A nanobody against a bacterial helix-turn-helix regulator

The surface that the binder covered ran from the end of a helix, through a glycine-proline turn, across a pair of strands and onto the next helix. It offered an exposed proline and phenylalanine, bordered by charges of both signs. It belonged to a helix-turn-helix transcriptional regulator from Pseudomonadota, possibly a single domain of that protein, and the binder was a nanobody. None of these designs was made or assayed, so every structure and outcome here is a computed prediction.

Target sequence: MHRLINLLTGPWTTYILWLIRSQGPQRFGQLRKHMPKISAKVLTERLRMLEEEKIIDRFQEETIPPKVTYSLTKRGKELDKILDEINKIAKKWYRG

Starting nanobody: EVQLVESGGGLVQAGGSLRLSCVASGITLEKHITAWYRQPPGNERDWVATIHKDNDYDADSVKGRFTVSRDNAKNTLYLQMNSLEPEDTATYYCWDGNKDIWGQGTLVTVSS

Predicted structure:
Amino acid sequence: MHRLINLLTGPWTTYILWLIRSQGPQRFGQLRKHMPKISAKVLTERLRMLEEEKIIDRFQEETIPPKVTYSLTKRGKELDKILDEINKIAKKWYRG
Amino acid sequence: EVQLVESGGGLVQAGGSLRLSCVASGITLEKHITAWYRQPPGNERDWVATIHKDNDYDADSVKGRFTVSRDNAKNTLYLQMNSLEPEDTATYYCWDGNKDIWGQGTLVTVSS
């Protein structure tokens, strides 16, 4: 319980997971477009945390310039129902 | 030259099955992040399923009905589509994330 709560309480963390889960593999720039107010430093920190927890995978593309893509792991997929319920509550509380 | 070529699309009755193939040349798919997307008529391209290493996952819209897989010996990505519904009607595209390249697409039409 405690470890999962700590994971989900960081700024932007749940939304990042929702984007990768719902829209498939995402590049850093794609995530930033959905979150125009997030700093690159904060987004990098959140993605690193999720990768360290093995919830997402990180892949550096062979393109020039190289691009980094993030995708969901099987462990990350286990959060589906939790993310859905959190999103439903957030929409209910903050939609007006 | 790097190419992805999709095949296996066609007309199928609701409840039916199809298997799509995406054959790659000029690249080796084994360690790449690869995915299927689809574009319904008159709509934007939507993500369907992704495979990378030992991890695969699919969109909620196809949950449990579609399976992505890869045959490394044939350098081919597959999409097994079961329990097809008319809403699955779309052009299906194969994508390689390492090179950011797309195939030409294969049309799937599901009739009621």

Residues are numbered sequentially along each chain, not by an antibody scheme. At the start, the binder's Ile33, Trp47, Thr50 and Trp95 gathered around the target's Pro25, while its Ile33, His52 and Asn98 lay against the target's Phe59. Each step altered the best design so far, which I call the template, and was compared with it.

We begin in CDR2, where Asp58 to Glu left the predicted ranking about level. The aspartate had no stable partner, whereas the longer glutamate reached the target's Lys77, and the binder's Lys63 paired with the target's Asp80. Exposed salt bridges compete with water, which may be why they bought nothing. The template stayed.

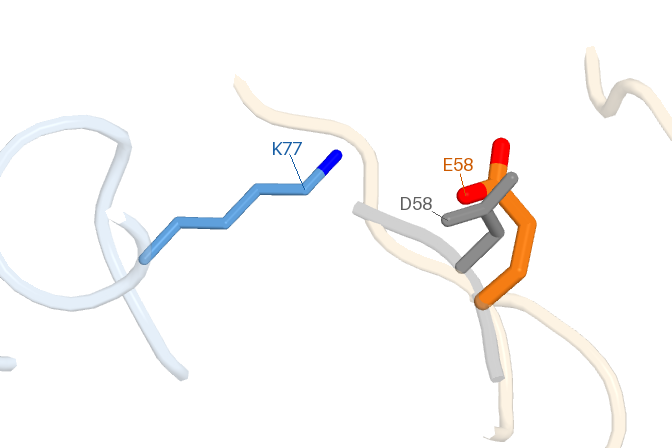
Asp58 to Glu beside the target's Lys77, with the old side chain in gray, the new one in orange and the target in blue. Each close-up shows one of several predicted models, with close polar atoms joined by dashes; the text goes by what most predictions agree on, which may be fewer bonds.

Tyr57 to His in CDR2, together with Asn98 to Ile in CDR3, was predicted to be tolerated. Histidine kept the contact with the target's Leu72 and traded Gly24 for Lys77. Isoleucine still touched the target's Phe59 but gave up a backbone hydrogen bond with Glu62, and the binder's Lys99 switched from that glutamate to Glu61. Gains and losses may have cancelled, and neither substitution was kept.

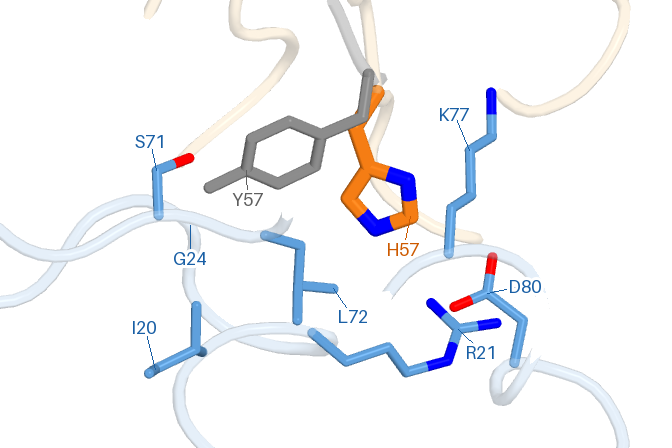
Tyr57 to His among target residues including Gly24, Leu72 and Lys77.

His32 to Asn, in CDR1, came out ahead in the prediction. The histidine had made no lasting contact, but the asparagine settled against the target's Phe59. The binder's Asn98 also added hydrogen bonding to the target's Glu62, and its Tyr57 reached the target's Ile20. Perhaps the smaller residue let the neighboring loops seat more closely. This became the template.

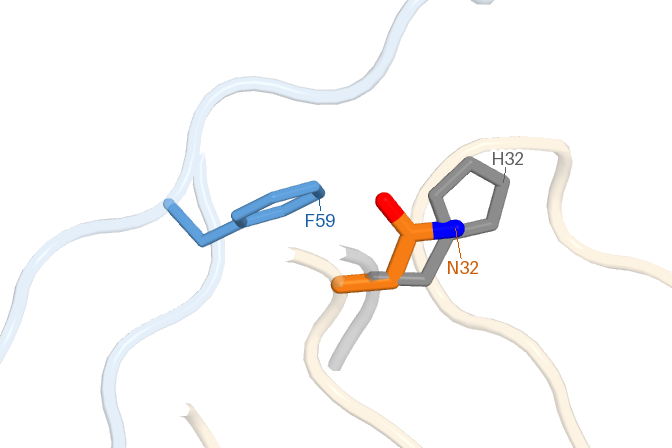
His32 to Asn next to the target's Phe59.

Tyr57 to Phe, combined with Trp95 to Phe in CDR3, ranked far lower, and the complex could no longer be modelled with confidence. In the template, Tyr57 lay among the target's Ile20, Arg21, Gly24, Ser71, Leu72 and Lys77, hydrogen bonding to the backbone of Ile20 and Leu72. Phenylalanine has no hydroxyl for such bonds, and it is also smaller than the tryptophan that had covered the target's Pro25. Either loss could have been responsible.

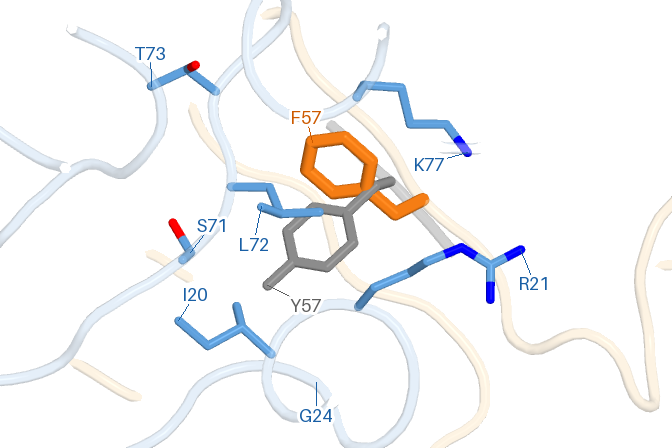
Tyr57 to Phe, with target residues including Ile20, Arg21 and Leu72.

Asp58 to Gln was expected to reduce affinity. In this template the aspartate's backbone hydrogen bonded to the target's Arg21, while glutamine held no steady contact. The binder's Asn32 also left the target's Phe59, and its Asn55 shifted away from the target's Asp57. Since glutamate had been tolerated, a negative charge may suit this spot near the target's Arg21 and Lys77.

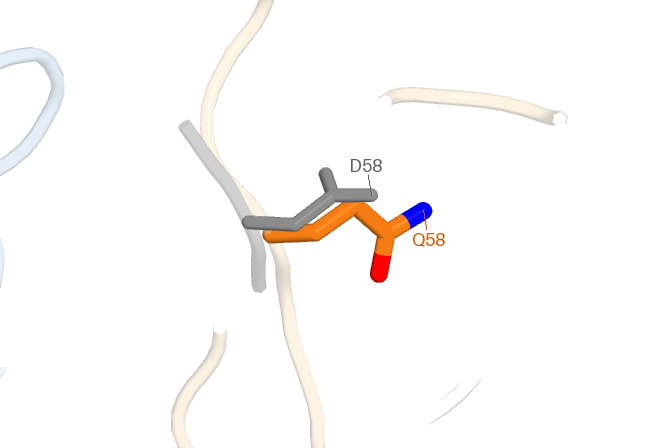
Asp58 to Gln, with no target residue near enough to be drawn.

In CDR3, Gly97 to Ile with Asn98 to Tyr underperformed in silico. Glycine had only grazed the target, and isoleucine now pressed against its Phe59 and Thr69. However, the tyrosine held none of the asparagine's contacts with the target's Phe59 and Glu62, and the binder's Asn32 and His52 both came off Phe59. The added bulk seemed to displace more than it supplied.

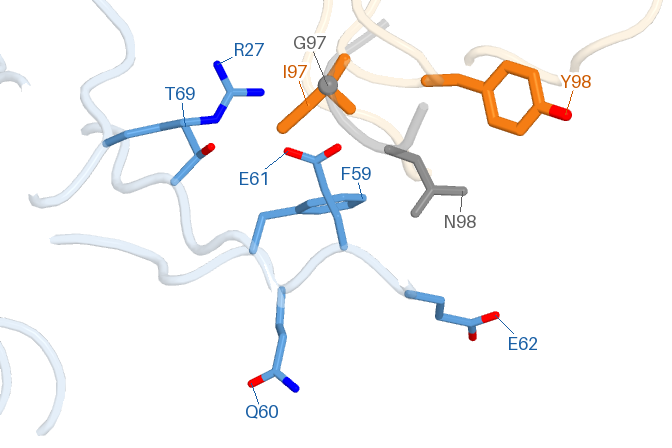
Gly97 to Ile and Asn98 to Tyr near the target's Phe59, Glu62 and Thr69.

Asn98 to Tyr by itself made little difference to the predicted ranking, so the template stood. This time the tyrosine lay against the target's Phe59 and Glu62 and preserved the backbone-to-backbone hydrogen bond with Glu62. The asparagine's other hydrogen bonds thus looked dispensable, and the previous setback pointed to Ile97, alone or crowding its neighbor.

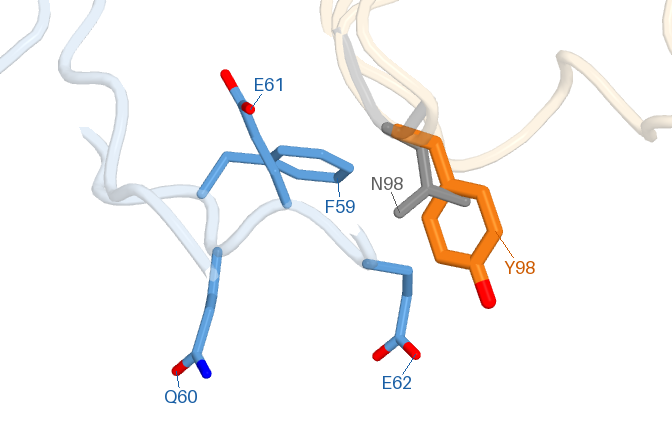
Asn98 to Tyr beside the target's Phe59 and Glu62.

Tyr57 to Arg was predicted to be very damaging. Arginine still touched the target's Leu72 and Lys77 and even formed a salt bridge with its Asp80. But the hydrogen bonds to the target's backbone were gone, along with much of the packing, and a positive charge now sat close to the target's Arg21. A flexible cation was apparently a poor replacement for a polar ring.

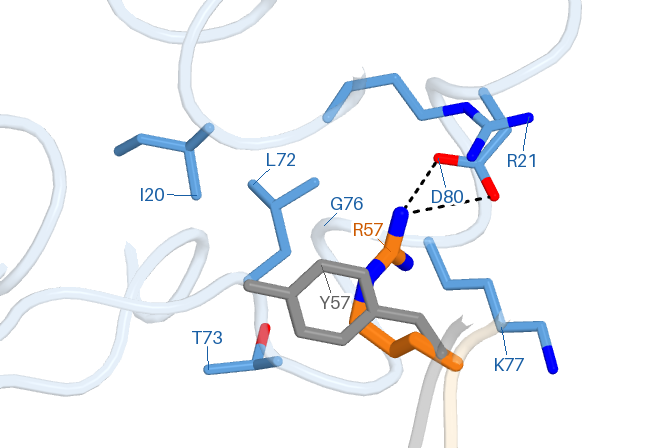
Arg in place of Tyr57, with target residues including Arg21, Lys77 and Asp80.

With Tyr57 to Phe and Gly97 to Leu, the design came out far behind in the prediction. No reliable binding arrangement emerged, so there were no new contacts to read. The missing hydroxyl was again a suspect, but so was a large side chain where glycine had skimmed the target's Phe59 and Glu61.

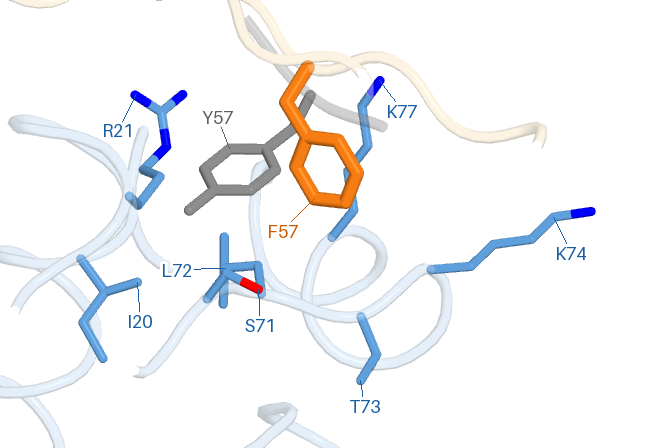
Tyr57 to Phe near target residues including Ile20, Ser71 and Leu72.

His52 to Ile, in CDR2, ranked far lower on its own, and the model could not place the binder with confidence. Histidine had rested against the target's Asp57 and Phe59. A flat ring with polar atoms can suit both an acid and an aromatic neighbor, which a branched aliphatic side chain presumably could not.

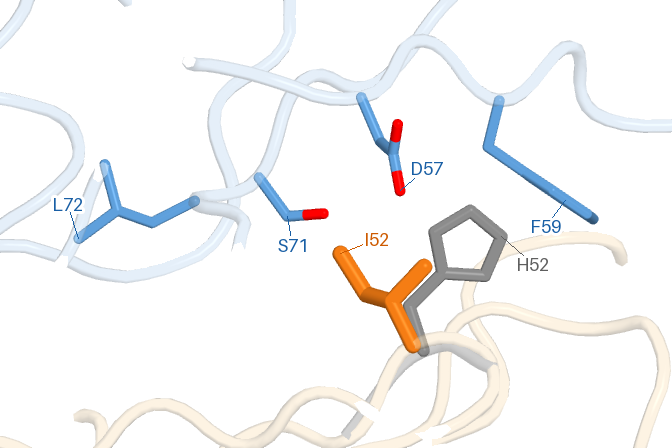
His52 to Ile, laid onto the template's pose, near the target's Asp57 and Phe59.

His52 to Tyr together with Asn98 to Leu outperformed the template in silico. Tyrosine kept a ring against the target's Asp57 and Phe59, and the binder's Lys53 gained a salt bridge to that aspartate. Leucine retained the packing on the target's Phe59 and Glu62 and the backbone bond with Glu62. A greasier surround for the phenylalanine may have helped, though the credit cannot be divided. Both substitutions entered the template.

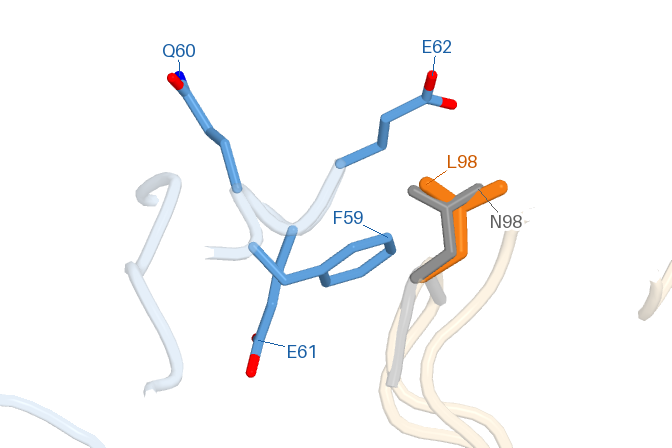
Asn98 to Leu beside the target's Phe59 and Glu62.

Tyr52 to Met with Gly97 to Ser fell far behind in the prediction, leaving no trustworthy model of the complex. Methionine, like isoleucine before it, removed the ring facing the target's Asp57 and Phe59. That fitted a need for an aromatic residue, although the serine, replacing a glycine close to Phe59, may have contributed.

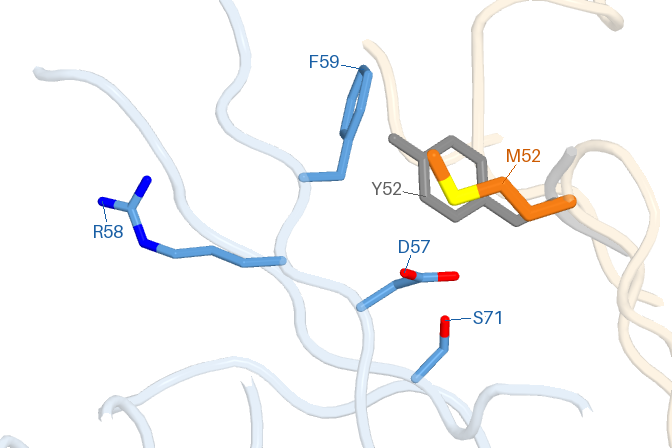
Tyr52 to Met near target residues including Asp57 and Phe59.

Tyr57 to Thr plus Gly97 to Arg was expected to reduce affinity sharply. Of the tyrosine's many partners on the target, the short threonine reached only Leu72. Arginine lay against the target's Phe59 and Thr69 but brought its charge near Arg27, and the binder's Leu98 lost its backbone bond with the target's Glu62. Both loops appeared to suffer.

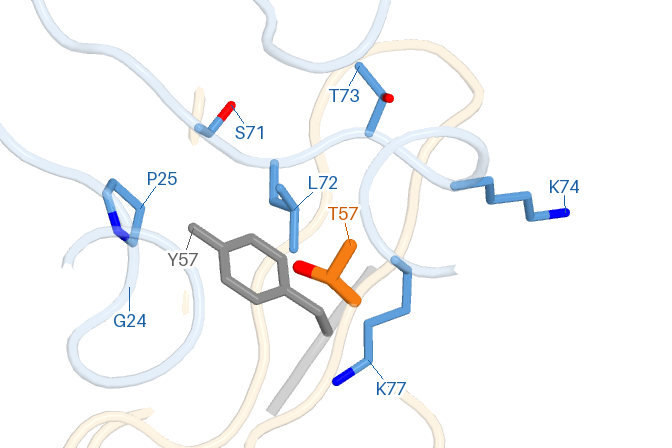
Tyr57 to Thr, with target residues including Gly24, Leu72 and Lys77.

Asp54 to Asn in CDR2, with Leu98 to Trp, also ranked far lower, and the binder's position became uncertain. The aspartate's backbone had hydrogen bonded to the target's Lys74, and its charge may have been useful there. Tryptophan may have been too large beside the target's Phe59 and Glu62, although tyrosine had fitted. The cause remained unresolved.

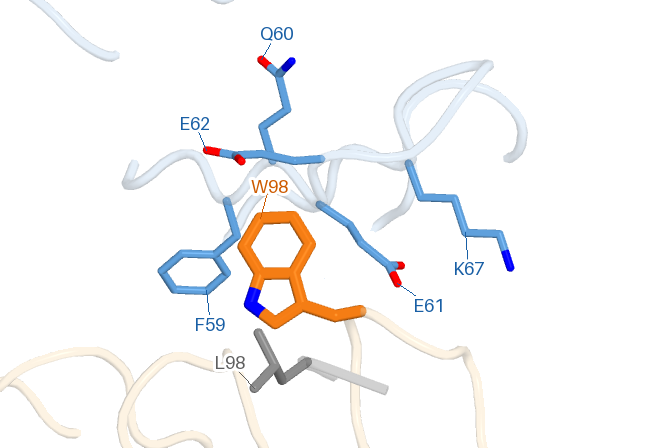
Leu98 to Trp near target residues including Phe59, Glu61 and Glu62.

Gly97 to Ala with Asp100 to Arg, both in CDR3, was predicted to be advantageous. Alanine reached the target's Phe59 and Thr69 with just a methyl group, leaving the neighboring backbone bond intact. Asp100 had paired with the target's Arg27 while sitting near its Glu61. Arginine reversed that relationship, bridging to Glu61 and accepting a like charge near Arg27, but it also packed along the target's Arg27, Glu61 and Thr63 and hydrogen bonded to Thr69. This broader contact plausibly outweighed the repulsion, although neither substitution was tried alone. The pair was carried forward, even though the binder's Asn32 no longer touched the target's Phe59.

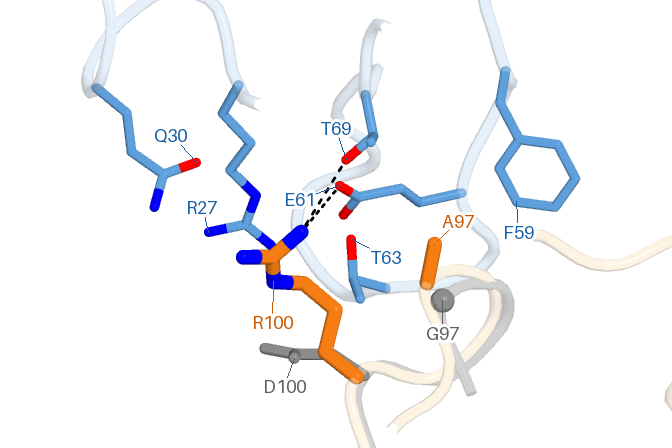
Gly97 to Ala and Asp100 to Arg among target residues including Arg27, Phe59, Glu61 and Thr69.

Leu98 to Ile underperformed in silico and was not kept. Isoleucine made the same contacts with the target's Phe59 and Glu62, but the binder's Ala97 lost touch with the target's Thr69. Branching next to the backbone may have nudged this version of the loop. Isoleucine had been tolerated in an earlier pairing, however, and the contacts explain little more.

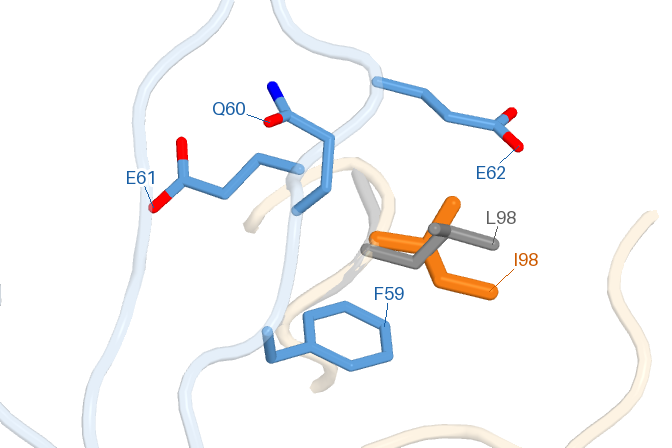
Leu98 to Ile beside the target's Phe59 and Glu62.

The best design therefore carried His32 to Asn, His52 to Tyr, Gly97 to Ala, Asn98 to Leu and Asp100 to Arg. It ranked far higher than the starting nanobody, and its interface was predicted with confidence.

Final nanobody: EVQLVESGGGLVQAGGSLRLSCVASGITLEKNITAWYRQPPGNERDWVATIYKDNDYDADSVKGRFTVSRDNAKNTLYLQMNSLEPEDTATYYCWDALKRIWGQGTLVTVSS

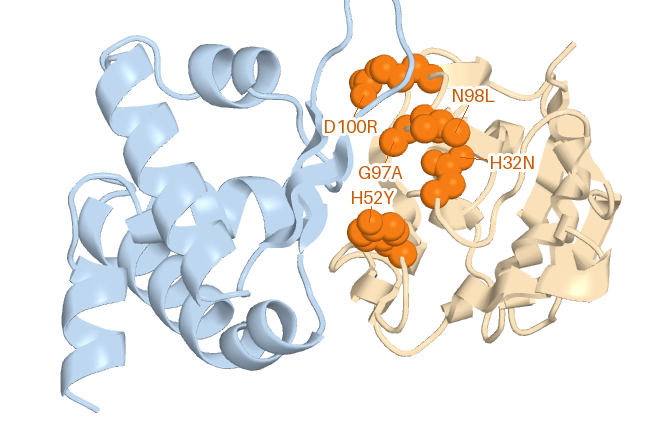
The whole final complex, with the target in pale blue, the binder in pale orange and the side chains that differ from the start as orange spheres.

So what did this target want? The predictions favored covering its Pro25 with the binder's Ile33, Trp47, Thr50 and Trp95, though none of these was varied alone. They favored polar rings at binder positions 52 and 57: tyrosine or histidine against the target's Asp57 and Phe59, and tyrosine against its Leu72, where histidine was tolerated in an early pairing. In CDR3, they favored a small Ala97, a Leu98 with its backbone bonded to the target's Glu62, and a long Arg100 reaching the target's Glu61 and Thr69. Asparagine was preferred to histidine at binder position 32, and an acid suited 58.

The predictions argued against removing either ring, against neutralizing position 58 and, less directly, against bulk at 97. A new salt bridge was not enough in itself, and the designs that advanced added contacts while preserving the packing around the target's Pro25 and Phe59.